Designing a minibinder against a ketosteroid isomerase homolog

The target is a ketosteroid isomerase homolog from Actinomycetes, possibly one domain of the full protein.

Target sequence: MRTPLGTAEAMLTAVIDKNVDGVLETFSPAADAYVFLEGPRWTNRGGDRIAEGWHAYFRSPAGITAFRWVEGPFVFESDTLAQVCGVIDYDIVGDGKAGRLRMRMTWLVRRENGEWRIVHEHGSQPLEDPYGAGDWWPEGAVPLS

The starting binder has 66 residues, with a helix and three strands.

Starting binder sequence: GVVVRMTPVDTREDRREAYREGLELYREAAEEADDPDGETVFMDARLFRLFDGDERQLMVIVYSVR

The site on the target takes in the stretch from Leu37 to Asn44, a helix from Arg49 to Arg59 and the loop after it, a hairpin from Ile92 to Met103, and the tail from Gln125 onward. All structures and binding changes here are computed, and none has been checked by experiment.

Every mutation is made in the binder. Each mutant is built from the running best, initially the starting design, and compared with it.

1. Problem: Rate Gln57 to Glu: is it predicted to help, hurt or be neutral? Solution: It hurts. Gln57, on the third strand, hydrogen bonds to target Lys97. Glutamate might seem a natural partner for lysine, but the mutant cannot be placed reliably on the target, so the contacts offer no explanation. The starting design stays.

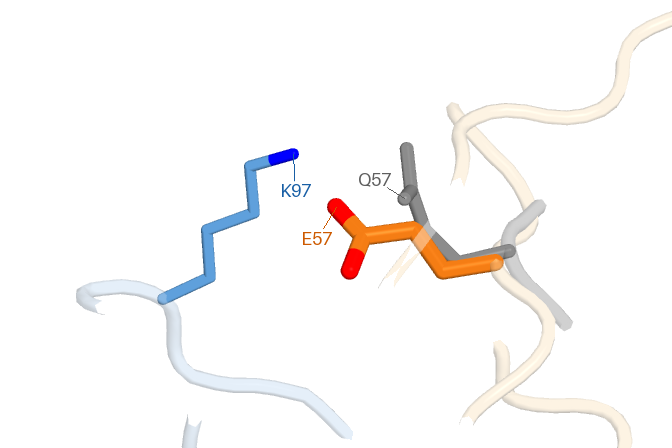
Gln57 to Glu near target Lys97, with the old side chain gray, the new one orange and target residues blue. Only one of the repeated predictions is pictured each time, with dashes for its possible hydrogen bonds; some don't hold up in repeat predictions, and the text doesn't count them.

2. Problem: What is the predicted net effect on binding of Tyr19 to Asn with Tyr63 to Leu? Solution: A large loss, and both are dropped. Tyr19, on the helix, only grazes target Glu38 to Pro40, while third-strand Tyr63 rests against target Ala56 and Tyr57. The mutant has no dependable binding position. Losing broad aromatic surfaces may be the cause, though either mutation could be responsible.

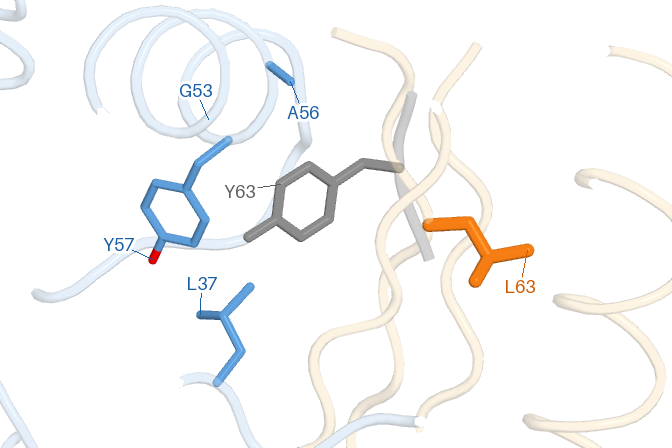
Tyr63 to Leu, overlaid on the earlier design's pose, with target Leu37, Gly53, Ala56 and Tyr57.

3. Problem: Report the expected binding outcome of Tyr26 to Glu with Leu47 to Ile. Solution: Likely much impaired, so neither is kept. Helix residue Tyr26 lies against target Pro40, and second-strand Leu47 hydrogen bonds through its backbone to target Gln125. The mutant's placement is uncertain. Glutamate may cover proline poorly, or isoleucine's branching may crowd the strand.

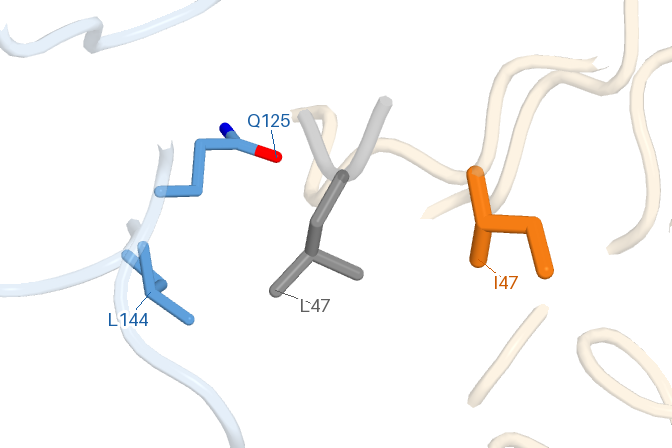
Leu47 to Ile, overlaid on the earlier design's pose, with target Gln125 and Leu144.

4. Problem: A quick check on Phe42 to Val with Ile61 to Val: predicted gain, loss or wash? Solution: A large loss. Second-strand Phe42 contacts target Leu37 and Arg41, and third-strand Ile61 contacts target Ala62. No convincing complex emerges, perhaps because the shorter side chains leave nonpolar surface uncovered. Both are discarded.

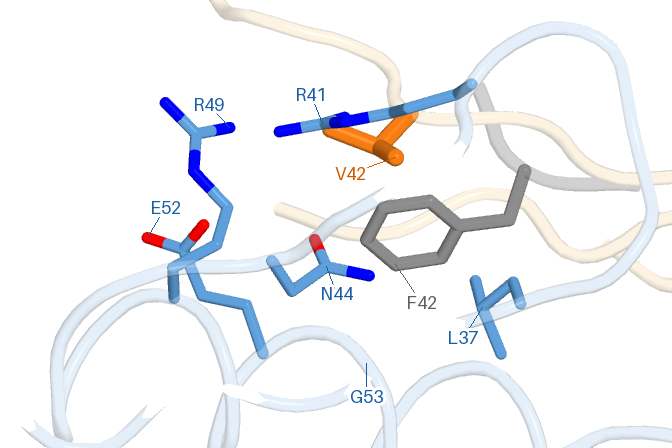
Phe42 to Val, overlaid on the earlier design's pose, with target Leu37, Arg41, Asn44 and Glu52.

5. Problem: Is Val2 to Glu with Tyr26 to Met expected to help or hurt? Solution: It hurts badly. First-strand Val2 sits against target Arg59 and Ser60, and Tyr26 covers target Pro40. The mutant finds no reliable fit and is dropped. Even a nonpolar replacement for Tyr26 accompanies a loss, hinting that the ring matters, although Glu2 could be the cause.

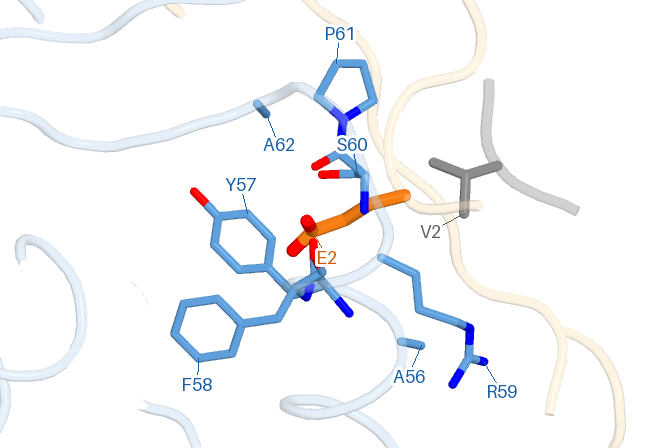
Val2 to Glu, overlaid on the earlier design's pose, with target residues Ala56 to Ala62.

6. Problem: Is the mutant with Arg46 to His and Phe51 to Asp predicted to bind less well than the running best? Solution: No, it is predicted to bind better, and both carry forward. On the second strand, His46 gives up arginine's salt bridge to target Glu38 but still touches Glu38, Leu101 and Met103. In the following loop, Asp51 keeps the backbone bond to target Ala98 and trades packing on target Asp91 and Arg100 for a salt bridge to Arg100. Either histidine's compactness or the new charge pair could explain the gain.

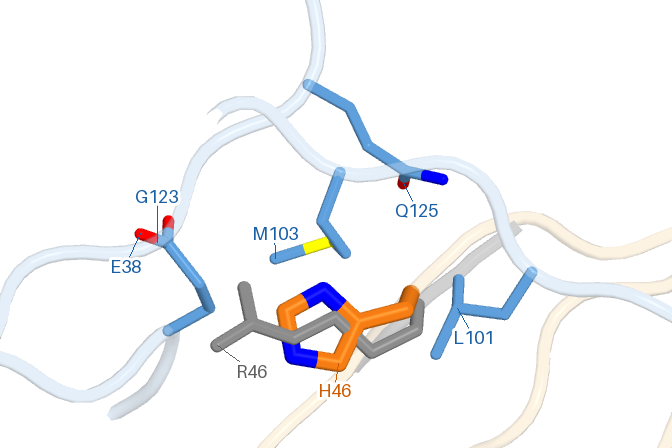
Arg46 to His with target Glu38, Leu101 and Met103.

7. Problem: Rate Arg12 to His with Asp44 to Phe: is the prediction helpful, harmful or neutral? Solution: Helpful, and both are kept. On the helix, His12 retains contact with target Glu128 and adds Leu144. Second-strand Asp44 touches target Leu37 and bonds to the Glu38 backbone, whereas Phe44 meets target Leu101, a plausible match for a nonpolar ring. Binder Ala45 and His46 also gain hydrogen bonds to target Glu38. Credit belongs to the pair.

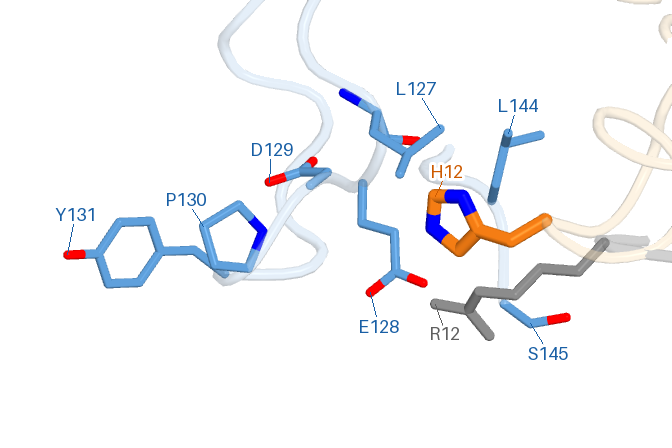
Arg12 to His with target Leu127, Glu128, Asp129 and Leu144.

8. Problem: What net effect on binding is computed for Asp51 to Met with Tyr63 to Val? Solution: A large loss, so the running best stands. Asp51 holds the backbone bond to target Ala98, and Tyr63 spreads over target Gly53, Ala56 and Tyr57. The mutant's position is unresolved. As in mutant 2, a smaller residue may fail to cover this helix face, though Met51 may contribute.

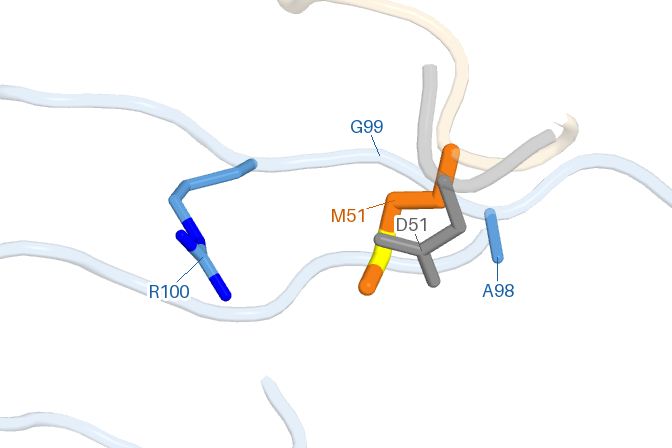
Asp51 to Met with target Ala98, Gly99 and Arg100.

9. Problem: Report the expected outcome of Leu23 to Tyr with Phe42 to Tyr. Solution: Binding is likely much impaired, and both are dropped. Helix position 23 touches target Pro40 either way. Tyr42 gains a hydrogen bond to target Asn44 and contact with Arg41 but leaves Arg49 and Glu52. Binder Arg15 and Tyr19 lose bonds to the target backbone, suggesting that added bulk unsettles the fit.

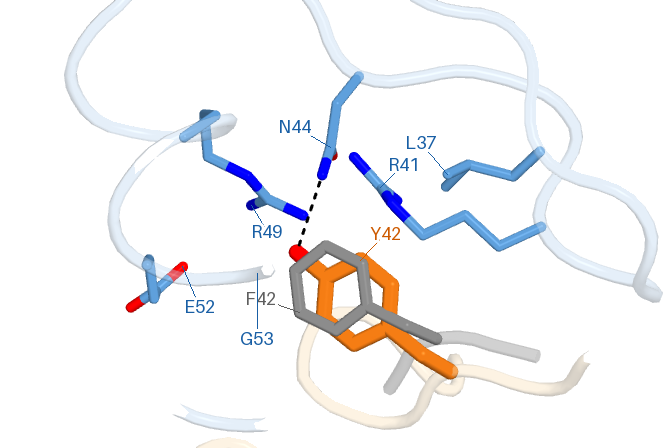
Phe42 to Tyr with target Leu37, Arg41, Asn44, Arg49 and Glu52.

10. Problem: Check Met6 to Thr: is a gain, a loss or a wash expected? Solution: A gain, and Thr6 joins the running best. First-strand Met6 lies against target Gly94, Asp95 and Lys97. Threonine hydrogen bonds to Asp95 and Lys97, while binder Val4 picks up target Gly94 and Asp95. A short hydroxyl-bearing side chain appears to suit this polar turn better than a long nonpolar one.

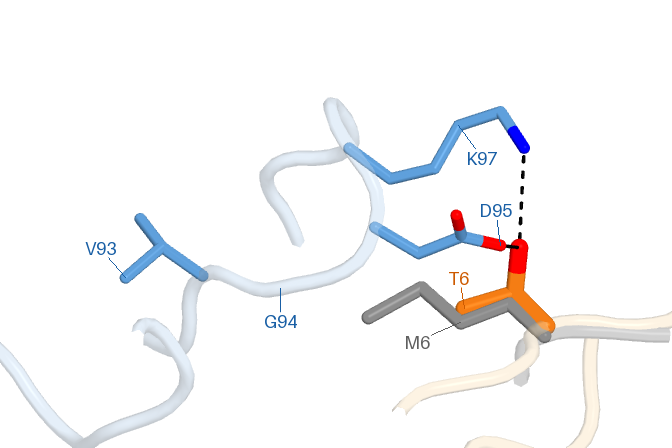
Met6 to Thr with target Val93, Gly94, Asp95 and Lys97.

11. Problem: Is Leu47 to Tyr with Leu50 to Ala predicted to help or hurt? Solution: It hurts, and neither is kept. Leu47 now nestles against target Trp136 and Trp137; tyrosine keeps the backbone bond to target Gln125 but loses Trp137. Second-strand Leu50 touches target Lys97 and makes a backbone bond to target Arg100, and alanine gives up both. This mutant alone cannot apportion the loss.

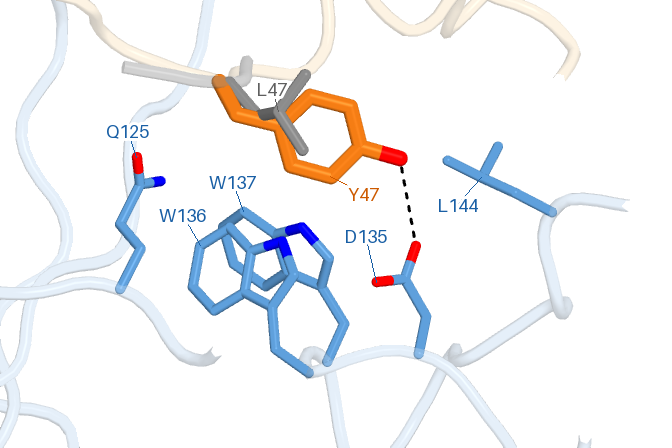
Leu47 to Tyr with target Gln125, Trp136, Trp137 and Leu144.

12. Problem: With only Leu47 to Tyr, is binding modelled as weaker than in the running best? Solution: Yes, weaker, so Leu47 stays. Here tyrosine touches target Trp137 but loses Trp136, and binder His46 again loses its hydrogen bond to target Glu38. Tyrosine is enough to cause a loss, probably because its rigid ring cannot fit against both tryptophans as leucine does.

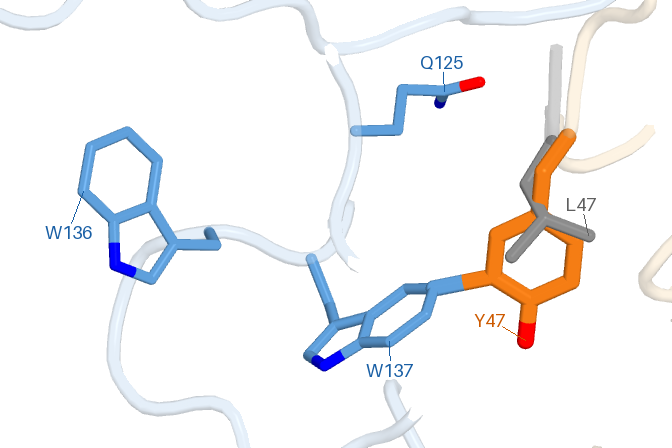
Leu47 to Tyr with target Gln125, Trp136 and Trp137.

13. Problem: Rate the predicted effect of Pro36 to Glu with Gln57 to His: help, harm or neither? Solution: Harm, and both are discarded. Loop position 36 has no lasting target contact either way. His57 sits against target Lys97, which Gln57 now only brushes, but binder Thr6 loses its hydrogen bond to that lysine. Histidine may compete for it, or removing proline may loosen the binder's loop.

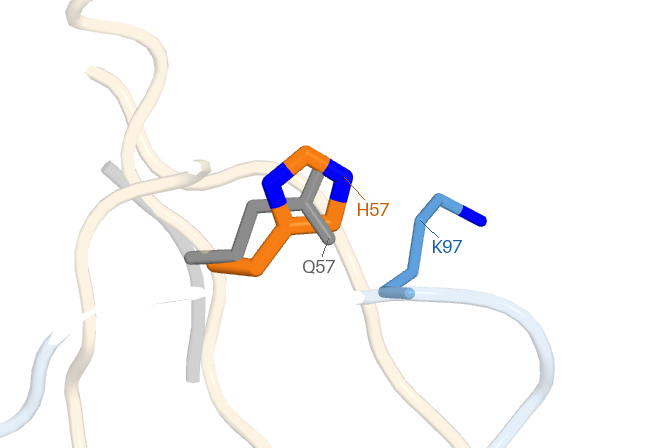
Gln57 to His with target Lys97.

14. Problem: What net change in binding is expected from Phe42 to Tyr with Gln57 to Met? Solution: A large loss, and neither carries forward. The binder shifts on the target. Tyr42 leaves target Leu37, Arg41 and Asn44 for Glu52, Gly53 and Ala56, hydrogen bonding to Glu52, while Met57 makes no stable contact. Together with mutant 9, this suggests that the hydroxyl fits poorly, though Tyr42 is never tested alone.

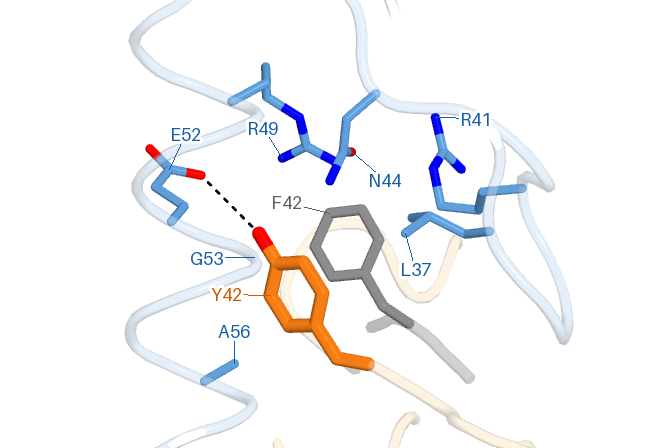
Phe42 to Tyr with target Leu37, Arg41, Asn44, Glu52 and Ala56.

15. Problem: Report the expected binding of the mutant with Arg15 to Phe and Leu50 to Ser. Solution: Likely far weaker, so the running best is unchanged. From the helix, Arg15 hydrogen bonds to the backbone of target Pro126 and Leu127. Phenylalanine cannot donate those bonds and loses steady contact, a plausible cause. Ser50 also gives up leucine's contacts with target Lys97 and Arg100.

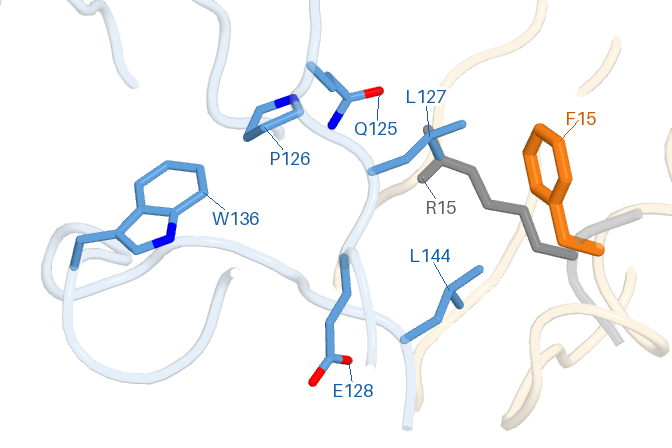
Arg15 to Phe with target Pro126, Leu127 and Glu128.

16. Problem: A quick check on Val41 to Thr with Leu50 to Ala: computed gain, loss or wash? Solution: A gain, and both are kept. Second-strand position 41 only skims target Arg41, before and after. Ala50 again loses leucine's contacts and just brushes target Ala98 and Gly99. The contacts do not explain the improvement, but Leu50 is evidently dispensable in this pairing.

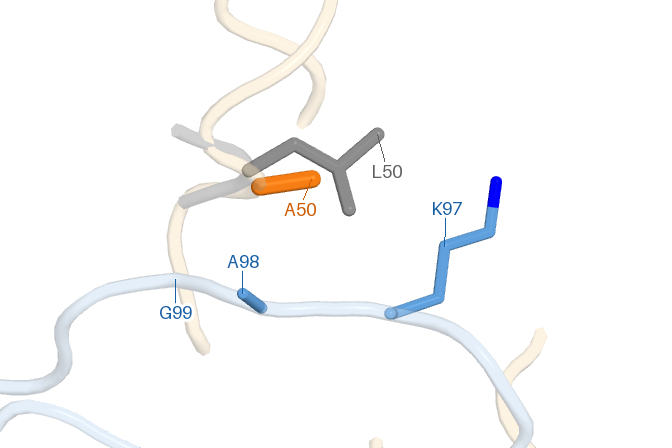
Leu50 to Ala with target Lys97, Ala98 and Gly99.

17. Problem: Does the prediction for Arg56 to Thr show help or harm? Solution: Neither, and Arg56 stays. This third-strand arginine lies against target Trp137 and Leu144 and bonds to the backbone of target Val142 and Pro143. Threonine keeps only Trp137. Those bonds near the target's end may be worth little, or binder Arg15's new contact with Leu144 may compensate.

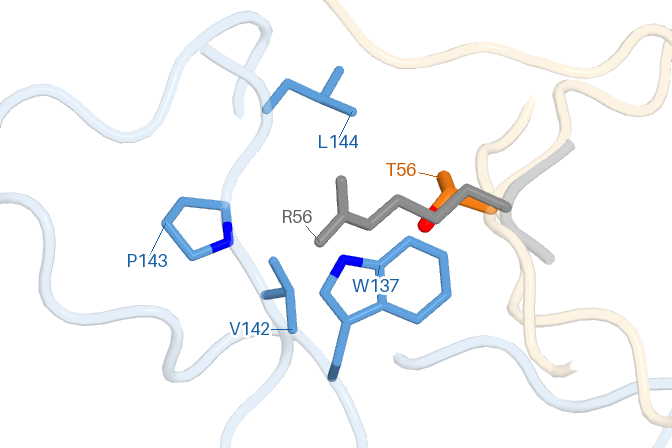
Arg56 to Thr with target Trp137, Val142, Pro143 and Leu144.

18. Problem: Is the mutant with Val2 to Ile and Asp51 to Arg expected to bind less well? Solution: Yes, far less well, and both are dropped. Ile2 keeps target Arg59 but loses Ser60, and binder Val4 loses target Ala62 and Gly94. Arg51 preserves the bond to target Ala98 and gains a salt bridge to target Asp91. A crowded first strand or positive charge near target Arg100 may outweigh that bridge.

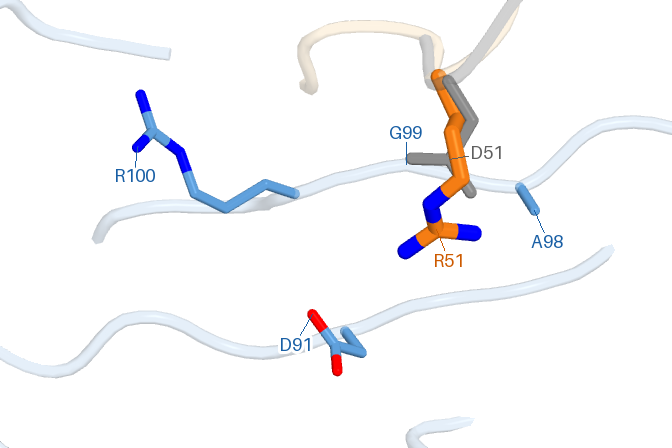
Asp51 to Arg with target Asp91, Ala98, Gly99 and Arg100.

The best design overall is mutant 16, which carries Met6 to Thr, Arg12 to His, Val41 to Thr, Asp44 to Phe, Arg46 to His, Leu50 to Ala and Phe51 to Asp. It is predicted to bind far better than the start, and its interface is modelled with confidence.

Final binder sequence: GVVVRTTPVDTHEDRREAYREGLELYREAAEEADDPDGETTFMFAHLFRADDGDERQLMVIVYSVR

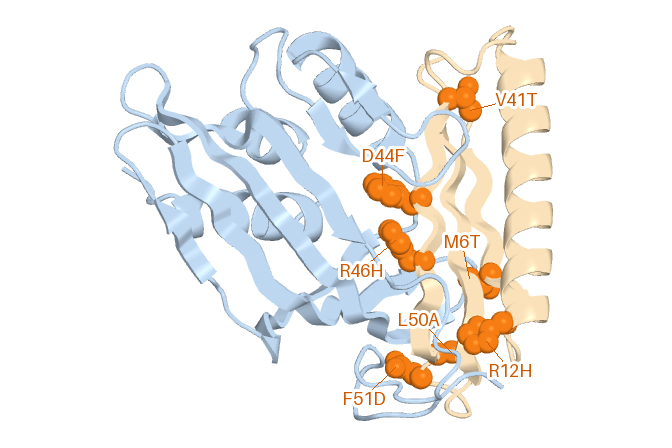
The final complex, with the target pale blue, the binder pale orange and side chains that differ from the start as orange spheres.

The predictions favor a binder whose second strand and following loop make backbone hydrogen bonds to target Glu38, Gly39, Arg100 and Ala98. The clearest side-chain preferences, each tested alone, are a small polar threonine at binder position 6, beside target Asp95, and leucine over tyrosine at 47, against target Trp136 and Trp137.

Paired mutations give more tentative support to aromatic rings: Phe42 and Phe44 by target Leu37, Tyr63 along the target helix and Tyr26 on target Pro40. They also favor histidine at binder positions 12 and 46, aspartate at 51, valine at 2, and arginine at 15 to bond with the target backbone. Binder position 50 can be small, and 56 tolerates threonine.

The predictions argue against glutamate at binder position 57 and tyrosine at 47 and, less directly, against tyrosine at 42 or shrinking the aromatic contacts. An added hydrogen bond or salt bridge is no guarantee of better predicted binding when the surrounding fit suffers.